# Nanobody variants against a Chryseobacterium DnaA C-terminal domain protein

The target was the chromosomal replication initiator DnaA C-terminal domain-containing protein from Chryseobacterium.

Target sequence: MKSKCRIPRIVVKICNTLDVTTKEVRSQNRRQDYCDARKIISNVLKSEGLTYEHIGRILKRNHSTIVYNLKEYDFMINSNRNFQYKVSVIKQVLKNEKAAYT

Starting nanobody, numbered sequentially along the chain: EVKLVESGGGLVQPGGSLRLSCAASGFTFKDSYMGWYRQTPGKQRDLVADILGKFYTDYGDSVKGRFTISRDNTKNTVYLQMNSLKPEDTAVYYCARIYSGGDYTETYWGQGTQVTVSS

Computed backbone of the complex, before any changes:
Amino acid sequence: MKSKCRIPRIVVKICNTLDVTTKEVRSQNRRQDYCDARKIISNVLKSEGLTYEHIGRILKRNHSTIVYNLKEYDFMINSNRNFQYKVSVIKQVLKNEKAAYT
Amino acid sequence: EVKLVESGGGLVQPGGSLRLSCAASGFTFKDSYMGWYRQTPGKQRDLVADILGKFYTDYGDSVKGRFTISRDNTKNTVYLQMNSLKPEDTAVYYCARIYSGGDYTETYWGQGTQVTVSS
């Protein structure tokens, strides 16, 4: 029996925090808030050691798009105040998740 | 070839504890997405717990607060600490490597280990 697609809980939580859905993030829609979410999710999952290919499967993107997302993340975190704010909120969420691990 | 070998199952009285282990090989284990599922006869496998990286865990509602998933990347091993066991926890427990995404999740399974909670 085919397994329904399981998206990691932390990805769902990032989406909820950014007021988007996993369906929207995994779509072809280029709305800026979805693009920002894809960059943030790519960065978080890469920092946890997932391969570009695996991250691409989660986001329904090829691996070259994930490489691009990570480069754009680095640019945006240094140049865009709205993006910096979104990342700061997500970092607090991740910190709370890590504290609960103990 | 992905290989997952579960151990640590057995017979235990209600209220008891067991610790399951899953030895993994055939893939880059460090910070991979791993999990434990369980199955009773005639039902589909249910999520018990999963872990992404070191810290991002999730649990089935019926086991929250009683079970703890963890990993040791130096031993390529995932653990499930099961406390306060109840008869409804009786099942075959499967270690899983979860490869999420695309249209379907690809899951690689071990052979399973039987856990029986009975007086």

Every structure and outcome described here was computed, and none was measured.

## Y56M and Y99L

The first candidate combined Y56M in CDR2 with Y99L in CDR3 and ranked worse than the starting design, which remained the template (the best design so far). The binder's Tyr56 had rested against target Ile10, Glu48, Leu94, Glu97 and Lys98, and its Tyr99 against target His54 and Arg57. The candidate could not be placed reliably, and neither ring's removal could be blamed alone.

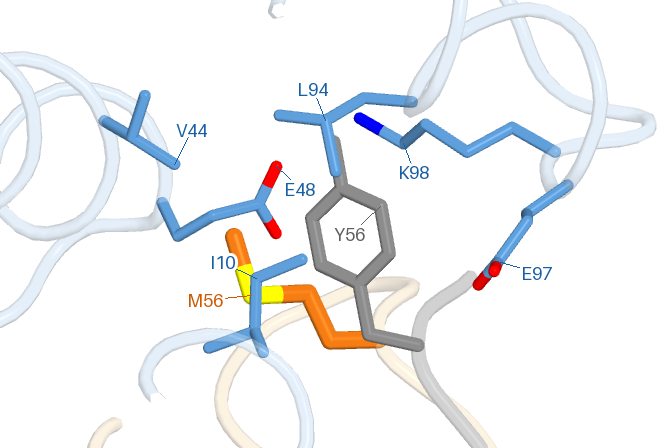
Y56M near target Ile10, Glu48 and Leu94, with the old side chain gray, the new one orange and target residues blue. Each close-up shows one of several predicted models, with close polar atoms joined by dashes; some don't hold up in repeat predictions, and the text doesn't count them.

## S100F

S100F in CDR3 left the ranking about the same and was not kept. Serine had hydrogen-bonded to the backbone of target Arg6 and, through its own backbone, to His54 and Arg57. Phenylalanine retained the Arg57 bond and lay against target Cys5, Arg6, Ile7, Pro8 and Ile58. In this template, the added packing may have only offset the lost bonds.

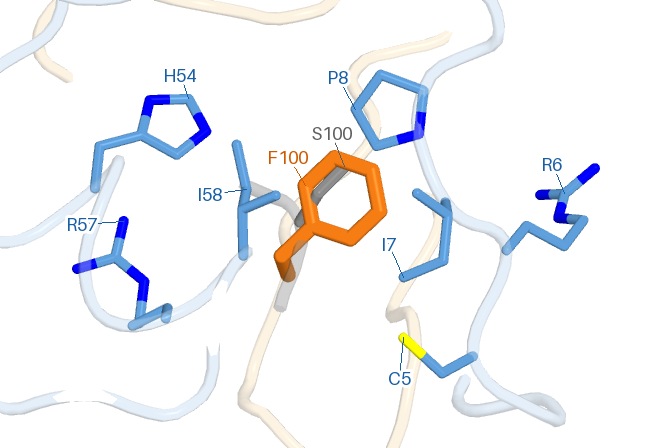
S100F beside target Cys5 to Pro8, His54, Arg57 and Ile58.

## F55S

With F55S in CDR2, the candidate ranked level with the template, which stayed unchanged. The phenyl ring had leaned on target Lys98 and Tyr101. Serine still touched Lys98 and hydrogen-bonded to target Glu48 through both side chain and backbone, apparently an even trade of packing for polar contacts.

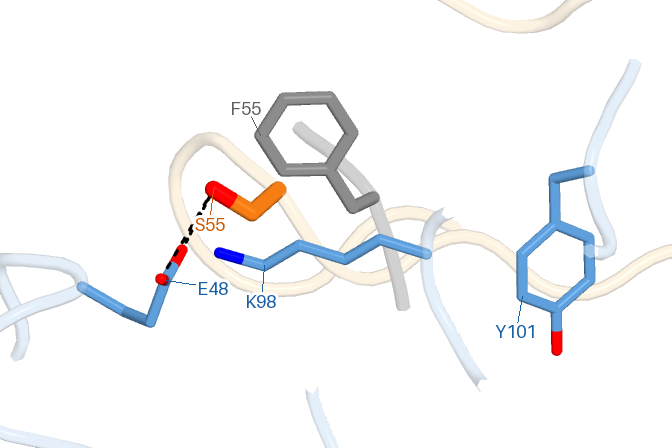
F55S with target Glu48, Lys98 and Tyr101.

## D50W and S100E

Together, D50W in CDR2 and S100E in CDR3 were expected to hurt and were dropped. Tryptophan could not reproduce the salt bridge from binder Asp50 to target Arg6, while glutamate put a charge near the target's nonpolar Ile7, Pro8 and Ile58. Either might have mattered, but no dependable structure emerged.

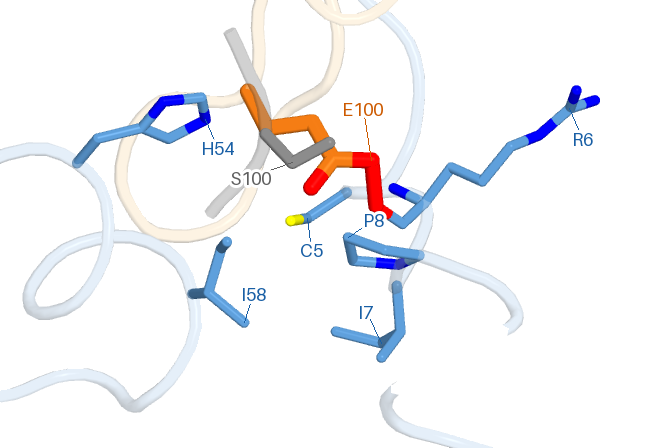
S100E among target Cys5 to Pro8, His54 and Ile58.

## G53R

The CDR2 mutation G53R ranked far worse. Glycine had only grazed target Glu48, and although arginine could in principle pair with that acid, the resulting complex was uncertain. The loop may need glycine's small size or backbone freedom here.

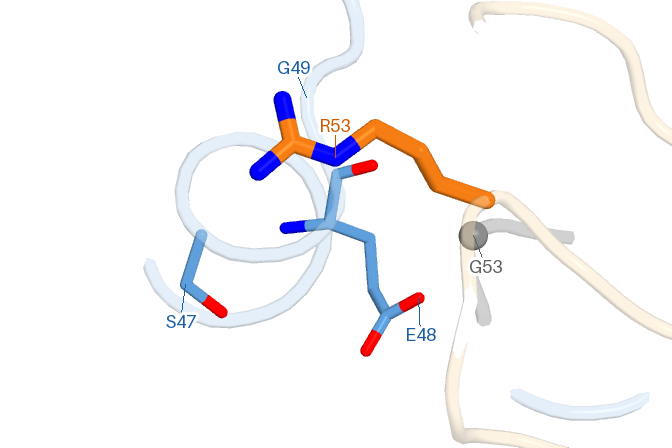
G53R next to target Ser47, Glu48 and Gly49.

## Y33Q

Y33Q in CDR1 ranked better, and this candidate became the template. Tyrosine had hydrogen-bonded to target Arg6 and covered Pro8, whereas glutamine scarcely reached either. The binder's Ser100 now met Pro8 but lost its bond to the Arg6 backbone. These contacts did not readily explain the gain.

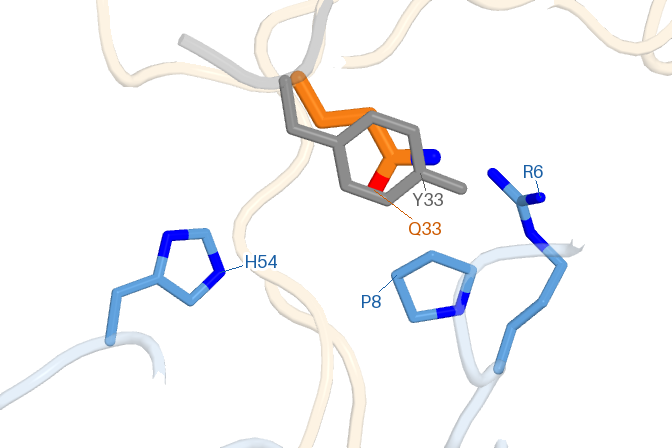
Y33Q near target Arg6, Pro8 and His54.

## D50W and E106Y

Pairing D50W with the CDR3 mutation E106Y gave a candidate that ranked far worse than the new template. Binder Asp50 had formed a salt bridge with target Arg6, while Glu106 had just brushed target Met1, Lys2 and Arg57. No trustworthy arrangement was found. Replacing acids with bulky rings may have suited this basic surface poorly, though the two effects could not be separated.

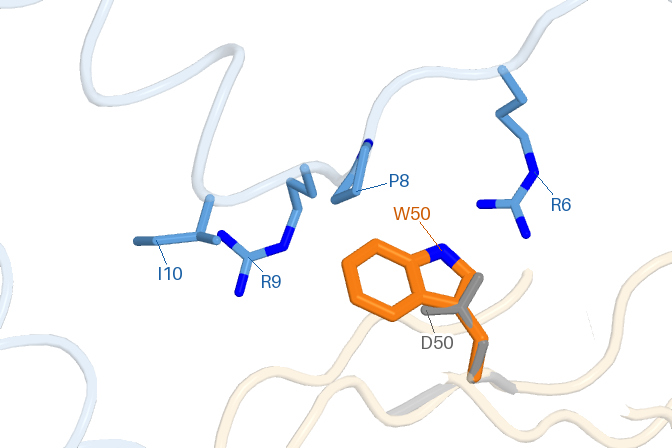
D50W laid onto the template's pose, with target Arg6, Pro8, Arg9 and Ile10.

## Y104D and T105L

Y104D and T105L, neighbors in CDR3, were expected to hurt severely. Binder Tyr104 had packed against target Lys2 and hydrogen-bonded to it, with a backbone bond to Arg57. Binder Thr105 had paired backbones with target Ser3 and bonded to the backbone of Arg6. The new contacts were uncertain, but losing the ring, the threonine hydroxyl or both plausibly disturbed the fit along the target's N-terminal segment.

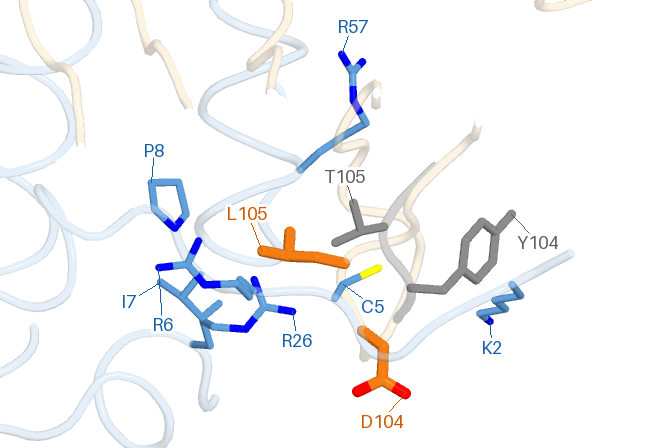
Y104D and T105L with target Lys2, Cys5 to Pro8, Arg26 and Arg57.

## D103P

The candidate carrying D103P in CDR3 ranked far worse. Aspartate had made a salt bridge with target Lys60. Proline removed that charge and would also restrict the backbone, but without a reliable model of the complex, the cause remained open.

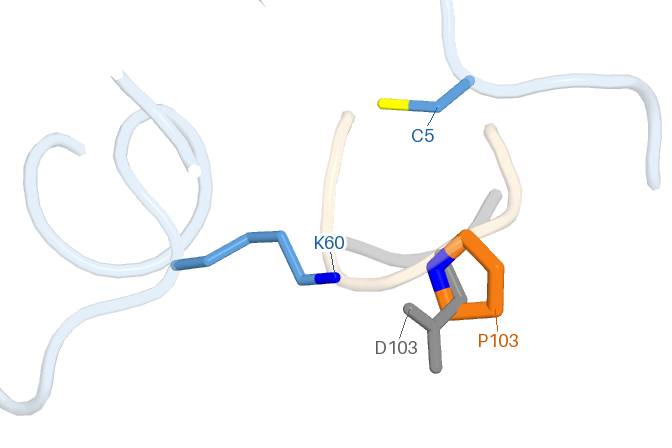
D103P beside target Cys5 and Lys60.

## Y56W

Enlarging the CDR2 ring with Y56W was expected to hurt. Tryptophan preserved tyrosine's contacts with target Ile10, Glu48, Leu94 and Glu97, reached Lys98 and added a hydrogen bond to Glu48. Nothing in these contacts accounted for the decline, so a broader footprint was no guarantee of a better ranking.

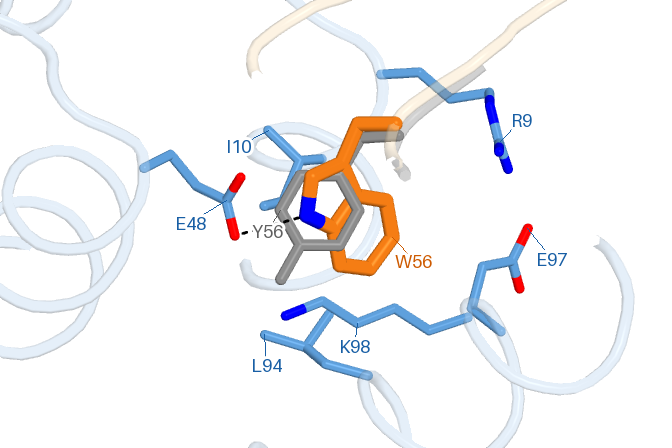
Y56W among target Ile10, Glu48, Leu94, Glu97 and Lys98.

## G102I and T105D

G102I with T105D, both in CDR3, ranked far worse. The backbone of binder Gly102 had hydrogen-bonded to target Arg26 and Arg57, and binder Thr105 to target Ser3 and Arg6. The candidate's position on the target was unresolved. Isoleucine may have crowded the loop, or aspartate may have been a poor substitute for threonine's hydrogen-bond donor.

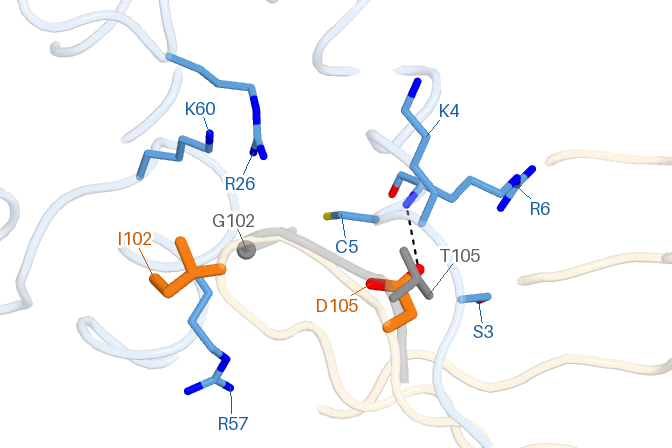
G102I and T105D near target Ser3 to Arg6, Arg26, Arg57 and Lys60.

## I98Y

I98Y in CDR3 ranked worse, leaving Y33Q as the template's only mutation. Tyrosine settled against target Arg6, which isoleucine had hardly touched, and nearby binder residues gained packing on target Lys2, Cys5 and Arg6. However, binder Tyr99 lost target His54, Ser100 lost Pro8, and Gly102 lost its backbone bond to Arg57. The larger residue may have shifted the loop unfavorably.

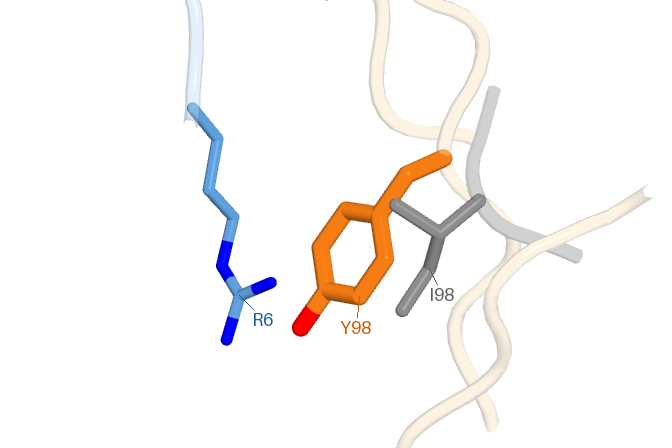
I98Y with target Arg6.

## S100F on the Y33Q template

Tried again, S100F ranked better and was carried forward. Serine had touched target Pro8, while phenylalanine spread across Cys5, Arg6, Ile7, Pro8, Arg26, Arg57 and Ile58 and kept the backbone bond to Arg57. Filling this partly hydrophobic site apparently outweighed losses elsewhere, including the salt bridge from binder Asp50 to target Arg6. Because the mutation had been neutral alongside binder Tyr33, its benefit depended on Y33Q, perhaps because the two rings competed for room around Pro8.

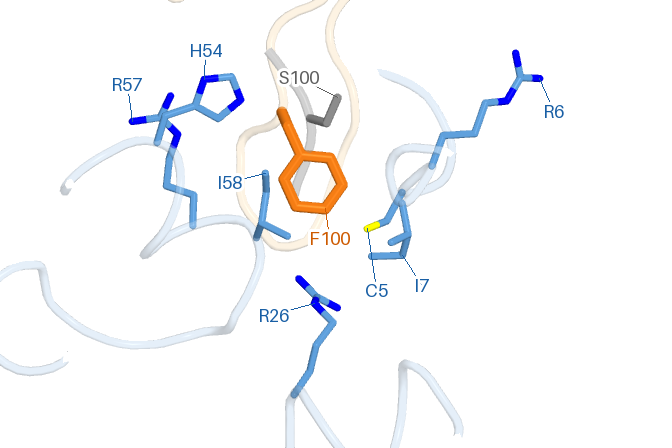
S100F amid target Cys5, Arg6, Ile7, Arg26, His54, Arg57 and Ile58.

## F55S and Y56N

The CDR2 pair F55S and Y56N was expected to help, and both mutations joined the template. The two rings had covered target Ile10, Val44, Glu48, Leu94 and Lys98. Binder Ser55 kept a backbone bond to Glu48 and added side-chain bonds to Glu48 and Lys98. Binder Asn56 stayed against Ile10 and Glu48, bonding to the latter through its backbone, and binder Lys54 gained bonds to the backbones of target Ser47 and Glu48.

Smaller polar residues probably let the loop form a hydrogen-bond network at this helix end. F55S had been neutral on an earlier template and Y56N was never tried alone, so the credit belonged to the pair.

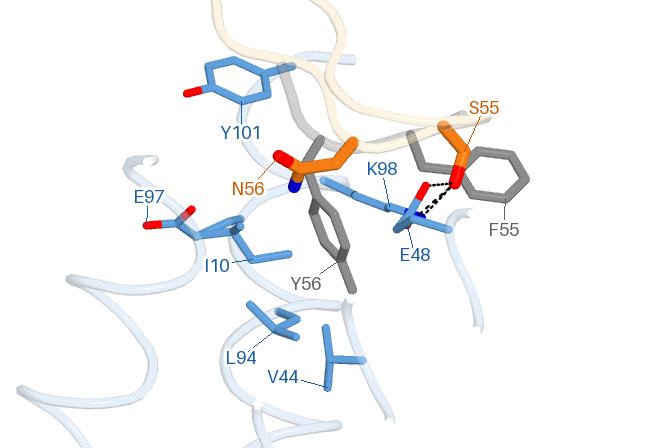
F55S and Y56N with target Ile10, Val44, Glu48, Leu94 and Lys98.

## D58I

D58I in CDR2 ranked worse and was set aside. Aspartate had formed a salt bridge with target Arg9, packed against it and hydrogen-bonded to target Tyr101. Isoleucine retained only the packing, which suggested that the carboxylate's polar interactions mattered.

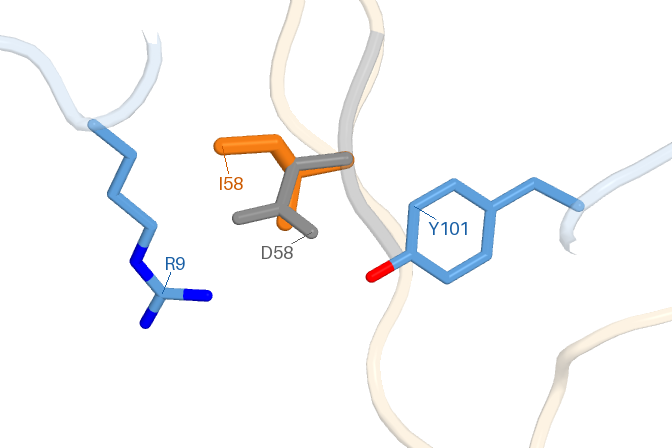
D58I beside target Arg9 and Tyr101.

## E106K

Reversing a CDR3 charge with E106K made no appreciable difference to the ranking, and the template kept glutamate. Both side chains lay against target Met1 and Lys2, so this contact seemed largely indifferent to charge.

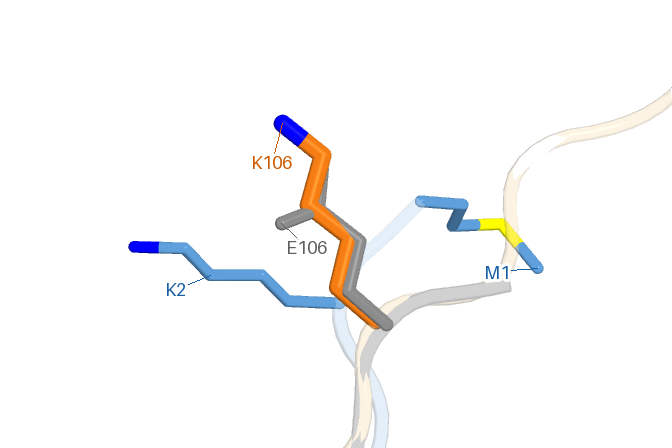
E106K next to target Met1 and Lys2.

## Y33Q, F55S, Y56N and S100F together

The best design overall carried these four mutations. It ranked far better than the start, and its interface was predicted with confidence.

Final sequence: EVKLVESGGGLVQPGGSLRLSCAASGFTFKDSQMGWYRQTPGKQRDLVADILGKSNTDYGDSVKGRFTISRDNTKNTVYLQMNSLKPEDTAVYYCARIYFGGDYTETYWGQGTQVTVSS

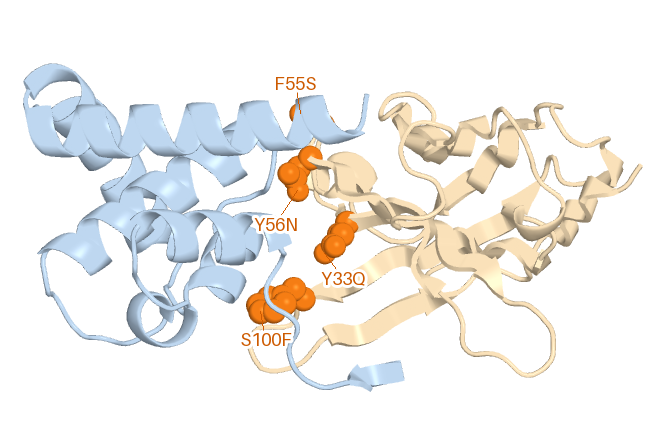
The whole final complex, with the target pale blue, the binder pale orange and the mutated side chains as orange spheres.

## What the target wants from a binder

In CDR3, the predictions favored phenylalanine at position 100, against target Cys5 to Pro8, Arg57 and Ile58, provided binder position 33 held glutamine rather than tyrosine. They also favored keeping Asp103 opposite target Lys60. Binder Tyr99, Gly102, Tyr104 and Thr105 met target Arg57, Arg26, Lys2 and Ser3, respectively, and looked worth preserving, although each was changed only as part of a pair. Position 106 accepted either glutamate or lysine.

In CDR2, the predictions favored small polar residues at 55 and 56, with the loop hydrogen-bonding around target Glu48, and an acid at 58 facing target Arg9. Binder Asp31 also contacted target Thr51 and His54, and binder Leu52 contacted target Pro8 and Leu50, but neither position was varied.

The predictions argued against arginine at binder position 53, tryptophan at 56, isoleucine at 58, tyrosine at 98 and proline at 103. Both candidates with tryptophan at 50 also ranked worse, though each carried a second mutation. Added bulk was expected to help only at position 100, and only once Tyr33 had been replaced.